Scientist: The target is ribonuclease YobL from Streptococcus: MSIEKTNQSDLKVSMTKIENEHSSFNPNQRLEVNRESELKGEESALHEKTPLNQHDKQELKTETGWSESIVDNIRWKEEAAVYKGLNVIEKDVNGRAYFQRIDIDYNITDEFGKTNKERMLEGKAPLMDGKPVELHHIGQKQDSPLAELTHDEHKGNYRLLHEVPPQTSQIDRSAFAKEKANYWKMRGEEI

The starting nanobody, numbered sequentially along its chain: QVQLQESGGGLVQPGGSLRLSCAASGSDISDHAMGWYRQVPGKERELVATILTDGSTNFADSARGRFTISRGNAKNTVYLQMNNLKPEDTAVYYCWSKKLNSPQPPTWGQGTQVTVSS

This is the structural model for those sequences.
């Protein structure tokens, strides 16, 4: 599945997006480079991922106000740029950090007439652009912070948000499904 | 690019009230989410309240029921009304602004001290 390279804002993080699933093919998209065909081959295949050093983490903390918990789980400068572009704020919920959306319309209804608030009170994710908001593990560990992403944001930034190739998952899907339901319910109760 | 200046902090007795103001300049805040964080020395900043472009609000549990937040877009200013203040509300309060649909990081004010002490 080719990624995407479409449509983002033309801000310089156009990297944007990316891949995934679980699929086995992970083509990459690359910025312009002034070198010959060998570099062009690599160039067309990948996004670059630049690790954060300690200076970068401190700068990020100062710039964004994000907690150490968030910043320590961000692996790449390009990943941080994805989160900076989201309409989210950090909130601590029971000792765990979340990037929570600030642009959910709680009154939009689903196909059964339930509002987003009603959906959340039942433990379901709210809808944005007709699709459930997704919780992404920042750092891809069971207890790492979570980010609320629209489907398109998660899909379009897959390669920047995940290891490529994928590592063995550290996430218990059954436990996480229950955790998600409880989270949305608590969030709905705060509205 | 927006710049934020807080005012209205000070010393107040428990049970008292303060109103913080955050005057924005350099840019119109009508397309910004606005809010207040607070920070006690040695601790991380914590969210206190947010107000979105459509006027909807959200509050930290510690503030809900005691604080209200409002925006005067014509005055390019955001307000935090803090009632029934408690010693644990003592902190530096920072105004915060995030332009929606923008890759720019949030903008912070310089902070105003609130001290609740008998």

All structures and binding outcomes here are computed, with no experiment behind them.

What does L to F at position 52, in the binder's CDR2, do?

Colleague: It is predicted to impair binding severely. L52 rests against the target's I102, whereas with phenylalanine the complex cannot be modelled reliably. The rigid ring may be too bulky there. The starting design remains the baseline.

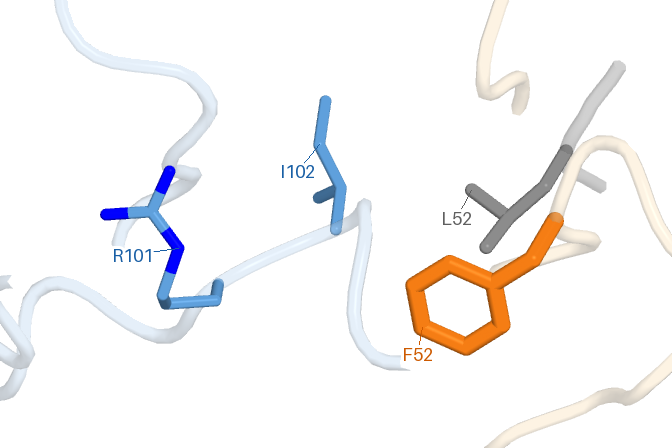
L to F at position 52 near target R101 and I102, with the old side chain gray, the new one orange and target residues blue. Only one of the repeated predictions is pictured each time, with dashes for its possible hydrogen bonds; the text follows the consensus of the predictions, so the two can differ.

Scientist: What about N to M at position 101 with S to E at 102, both in CDR3?

Colleague: The calculation strongly disfavors the pair. The binder's N101 hydrogen-bonds to target N87 through both backbone and side chain, while its S102 only grazes target K84 and G85. Methionine lacks asparagine's amide, but the variant has no dependable structure, and neither mutation can be singled out.

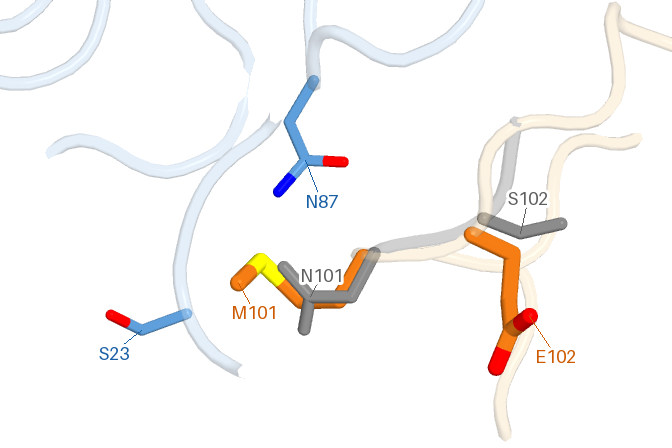
N to M at position 101 and S to E at 102, with target S23 and N87.

Scientist: And L to K at position 100, also in CDR3?

Colleague: That is expected to be a much weaker binder. L100 nestles against the target's N87 and I102, and with lysine no convincing arrangement emerges. A charged tip probably suits this partly nonpolar spot poorly.

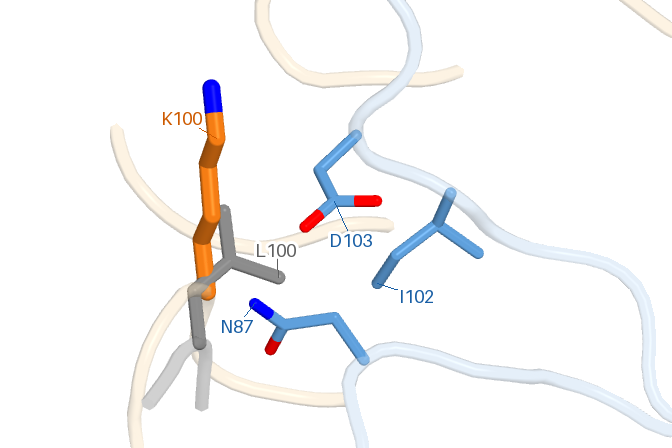
L to K at position 100, with target N87, I102 and D103.

Scientist: How does L to I at position 52 fare?

Colleague: It is expected to enhance affinity, and becomes the baseline. Isoleucine keeps the contact with target I102. Elsewhere, the binder's N58 gains a hydrogen bond to target K91, and its K98 another to the backbone of target L86. Isoleucine is leucine's size but branches closer to the backbone, so shape presumably matters here.

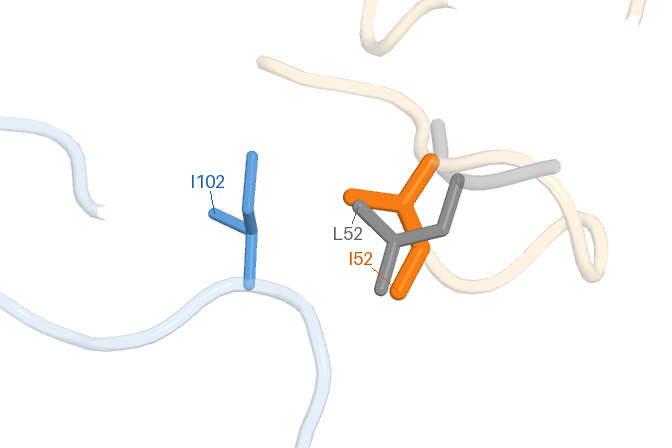
L to I at position 52, beside target I102.

Scientist: What happens with P to L at position 106, in CDR3?

Colleague: The calculation favors it, so it joins the baseline. Proline only skims the target's E63 and T64, while leucine reaches I89 on a target strand, plausibly burying more nonpolar surface. The binder also gains packing between A33 and target I102, a hydrogen bond from Y37 to the target's E90 backbone, and a salt bridge from E44 to target K61. Some contacts go, including the bond to L86.

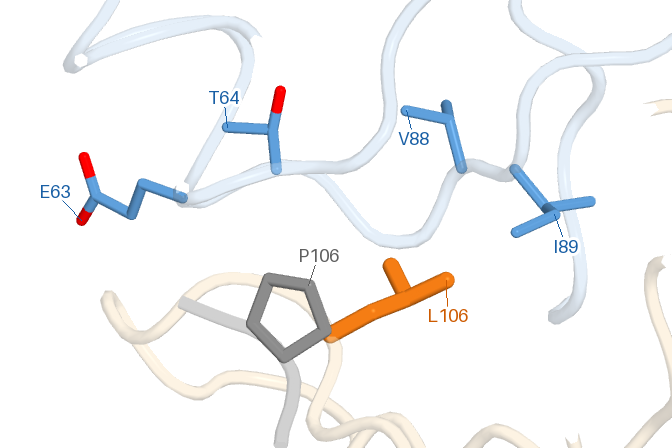
P to L at position 106, with target E63, T64, V88 and I89.

Scientist: Suppose the round combines W to P at position 96 and S to P at 102, both in CDR3.

Colleague: Together they are expected to hurt badly, and no trustworthy complex results. The binder's W96 lies against target I89, a contact proline would struggle to reach. Either proline could also distort the loop by restricting its backbone, so the cause stays open.

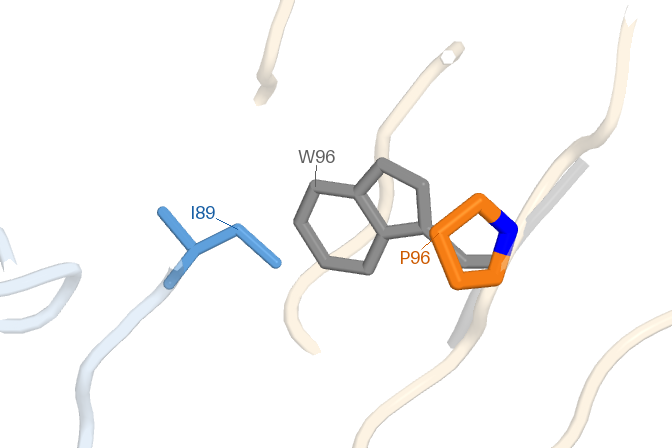
W to P at position 96 near target I89, with the variant laid onto the earlier design's pose.

Scientist: What does L to F at position 100 give?

Colleague: A large predicted drop in affinity. Phenylalanine still meets the target's I102, but trades N87 for D103. Being hydrophobic is apparently not enough here; leucine's shape seems to let it fit against both N87 and I102.

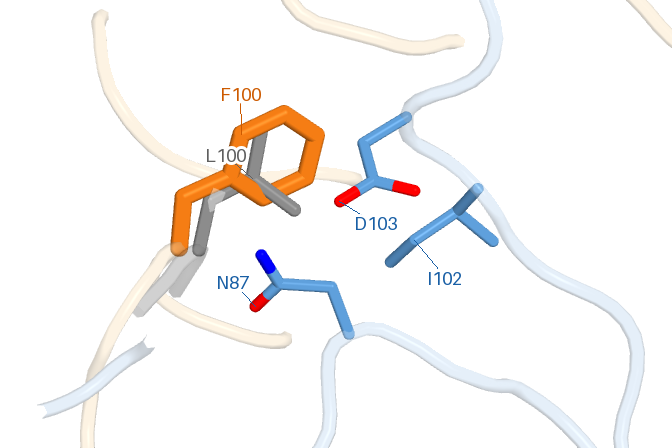
L to F at position 100, with target N87, I102 and D103.

Scientist: And S to R at position 56, in CDR2, with L to H at 100?

Colleague: This pair is strongly disfavored by the calculation. Where serine hardly reaches target Y106, arginine lies against it and hydrogen-bonds to the target's I104 backbone. Histidine, however, leaves target N87 and I102 for D103, and the binder's R64 loses a salt bridge to target E190. Displacing leucine is a plausible cause given the earlier rounds, though this one cannot isolate it.

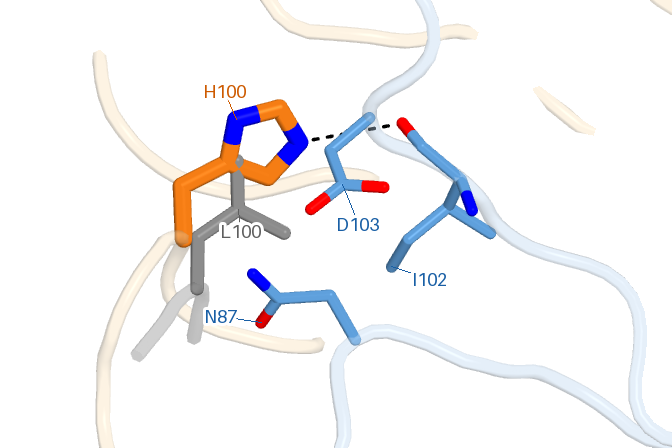
L to H at position 100, with target N87, I102 and D103.

Scientist: How about W to Y at position 96 with L to Y at 106?

Colleague: Predicted binding is essentially unchanged, and the baseline stays. Both positions largely give up target I89, and the binder's Y37 loses its hold on that strand. In exchange, the binder's Y106 settles against target T64 and W66, hydrogen-bonding to the latter. The gains and losses may simply cancel.

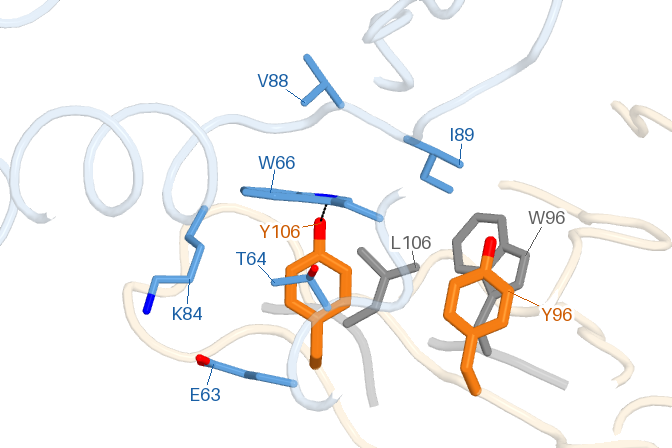
W to Y at position 96 and L to Y at 106, with target residues including T64, W66 and I89.

Scientist: What of T to Y at position 50 with N to S at 58, both in CDR2?

Colleague: They are predicted to improve binding, and both enter the baseline. Threonine scarcely reaches the target's I89 and I102, whereas the tyrosine ring spans them. S58 gives up asparagine's hydrogen bond to target K91 and just brushes E190. The binder's F59 gains a backbone-to-backbone hydrogen bond with E190, although R64 loses its salt bridge there. Covering the isoleucines is an appealing explanation, but the mutations come together and share the credit.

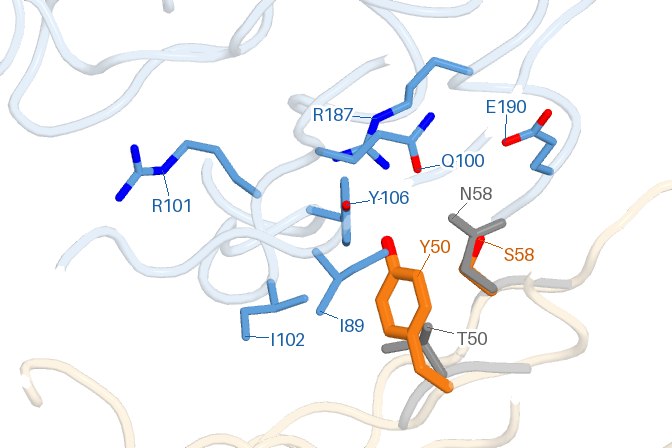
T to Y at position 50 and N to S at 58, with target residues including I89, I102 and E190, and the old binder laid onto the new pose.

Scientist: Then what does F to L at position 59, in CDR2, do?

Colleague: It is expected to make no real difference, so F59 stays. The hydrogen bond to target E190 survives, which makes sense for a bond formed by backbone atoms alone.

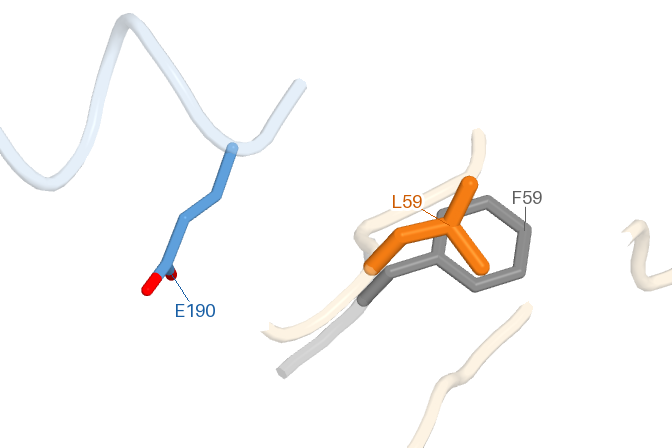
F to L at position 59, beside target E190.

Scientist: And S to R at position 56 with S to T at 102?

Colleague: That variant is expected to be a weaker binder. The binder's S56 now already sits against target Y106, and arginine does the same. Threonine, like serine, stays at the fringe of target K84 and G85. Elsewhere, the salt bridge from E44 to target K61 disappears, as does packing between the binder's L47 and target I89. The local contacts don't explain those shifts.

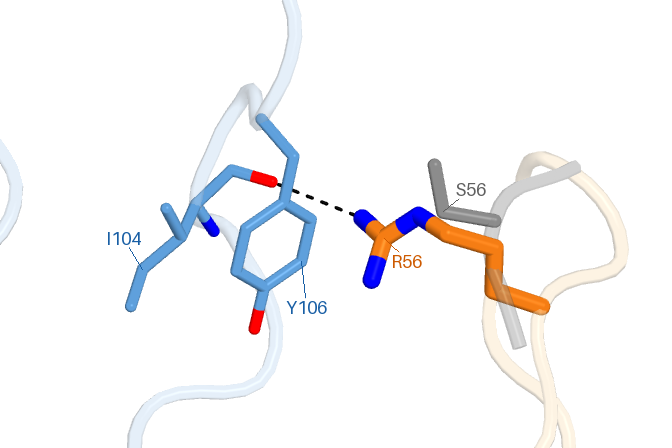
S to R at position 56, with target I104 and Y106.

Scientist: What about N to Y at position 101?

Colleague: It is expected to reduce affinity. The backbone hydrogen bond to target N87 remains, but the side-chain one is lost, suggesting that asparagine's small amide suits this partner. The binder's bond from F59 to target E190 and its salt bridge to K61 also go, despite new hydrogen bonds from S58.

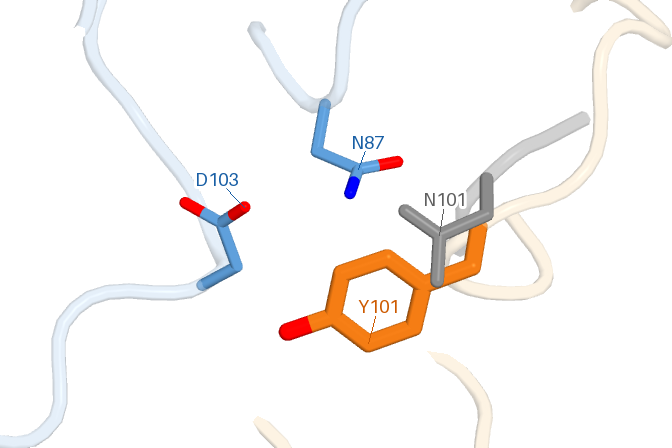
N to Y at position 101, with target N87 and D103.

Scientist: How does W to D at position 96 do alongside L to F at 100?

Colleague: The combination is predicted to impair binding heavily, leaving no credible placement on the target. Aspartate puts a charge where tryptophan covers target I89, and phenylalanine replaces the leucine against N87 and I102. Phenylalanine is already damaging alone, so aspartate's share is unknown.

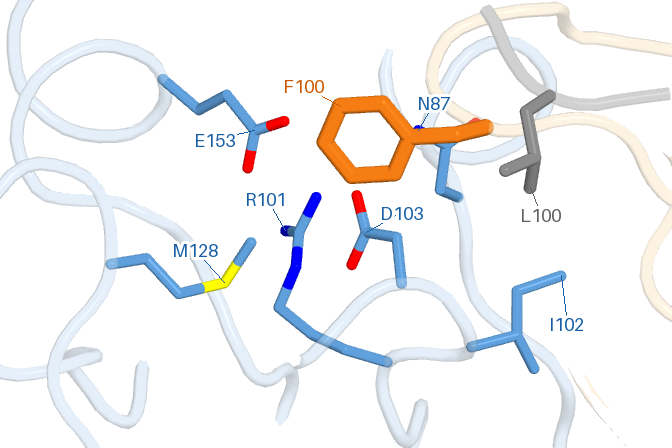
L to F at position 100, with the variant laid onto the earlier design's pose and target residues including N87, I102 and D103.

Scientist: And Y to W at position 50?

Colleague: The calculation has no clear preference, so tyrosine stays. Tryptophan exchanges the target's I89 and I102 for Y106 and I191. The larger ring seems to find comparable nonpolar surface nearby.

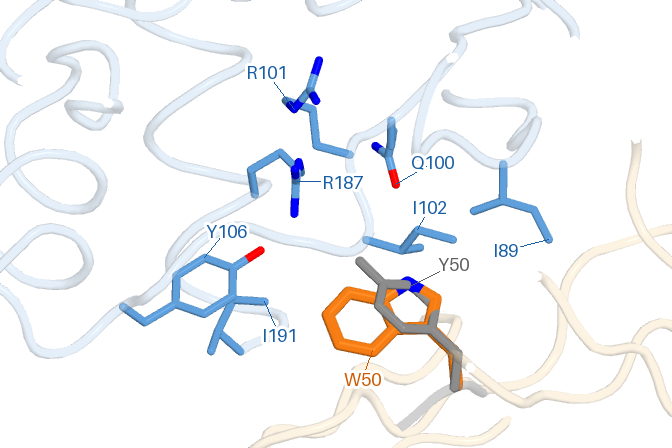
Y to W at position 50, with target residues including I89, I102, Y106 and I191.

Scientist: What comes of K to E at position 99, in CDR3?

Colleague: It is expected to hurt a great deal. Either side chain only grazes target N87, so direct contacts don't account for it. The binder does lose L47's packing on target I89 and F59's bond to E190. Reversing the charge might disturb the loop or its longer-range electrostatics, but that is conjecture.

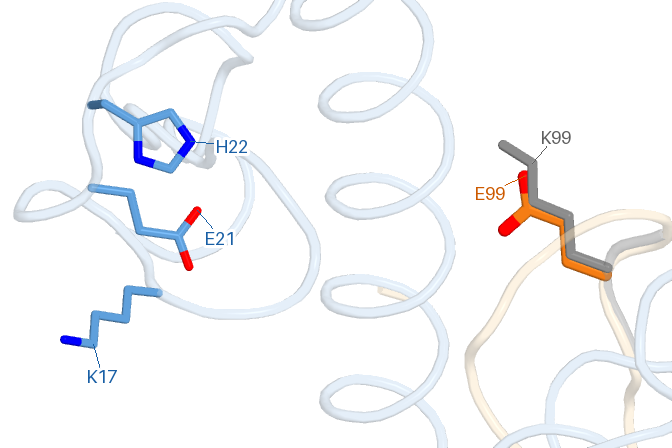
K to E at position 99, with target K17, E21 and H22.

Scientist: How about D to R at position 54, in CDR2?

Colleague: The calculation disfavors it. Aspartate sits near the like-charged target D105, and arginine turns that into a salt bridge. Yet the binder loses its contacts from L47 to target I89, F59 to E190 and P105 to T64. Forming the bridge may shift the binder at a greater cost than it repays.

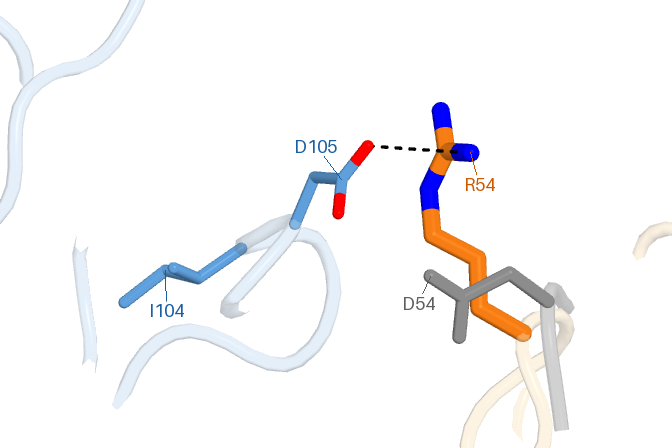
D to R at position 54, with target I104 and D105.

Scientist: And Y to K at position 50?

Colleague: Lysine is expected to reduce affinity. It keeps the contact with target I102 but leaves I89, and brings a positive charge near target R187. F59's bond to target E190 is lost too. With tryptophan tolerated, this position appears to prefer a broad, uncharged side chain.

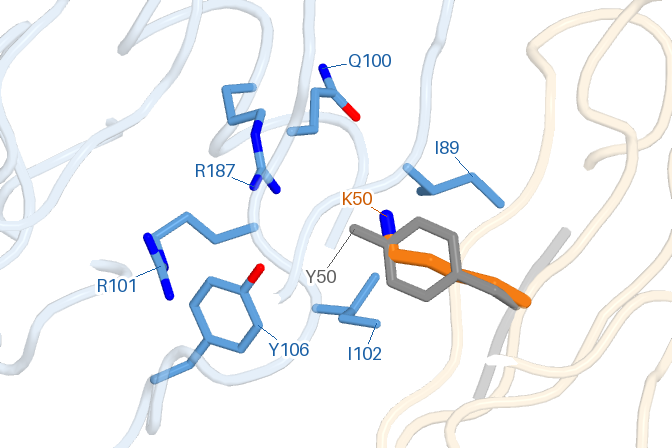
Y to K at position 50, with target residues including I89, I102 and R187.

Scientist: Which design comes out best overall?

Colleague: The baseline carrying Y50, I52, S58 and L106. It has a confidently modelled interface and is expected to be a much stronger binder than the starting design: QVQLQESGGGLVQPGGSLRLSCAASGSDISDHAMGWYRQVPGKERELVAYIITDGSTSFADSARGRFTISRGNAKNTVYLQMNNLKPEDTAVYYCWSKKLNSPQPLTWGQGTQVTVSS

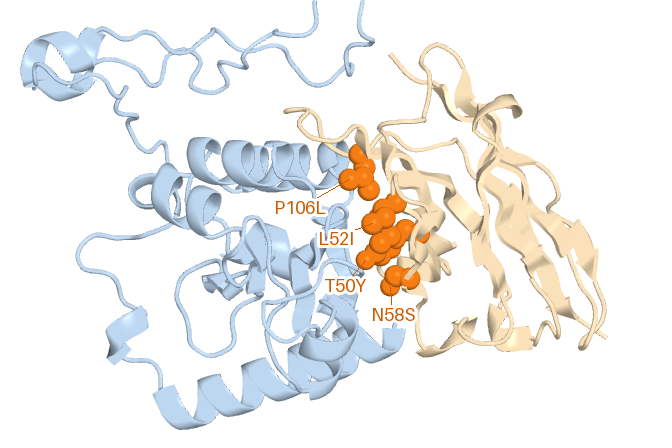
The whole final complex, with the target pale blue, the binder pale orange and side chains that differ from the start as orange spheres.

Scientist: So what does this target want from a binder?

Colleague: The predictions favor nonpolar coverage of its I89 and I102. On the binder, that means an aromatic residue at 50 and isoleucine at 52, with W96 and L106 against I89, although tyrosines at both 96 and 106 do about as well. In CDR3, they favor keeping K99, the leucine at 100, and the asparagine at 101 that hydrogen-bonds to target N87. The binder's backbone at 59 and framework residues Y37, E44 and L47 add further contacts.

They argue against phenylalanine at 52, rings or lysine at 100, tyrosine at 101, glutamate at 99 and lysine at 50. Proline or aspartate at 96 and arginine at 56 are suspect, but appear only in pairs. And as arginine at 54 suggests, a new salt bridge need not improve predicted binding when contacts elsewhere are lost.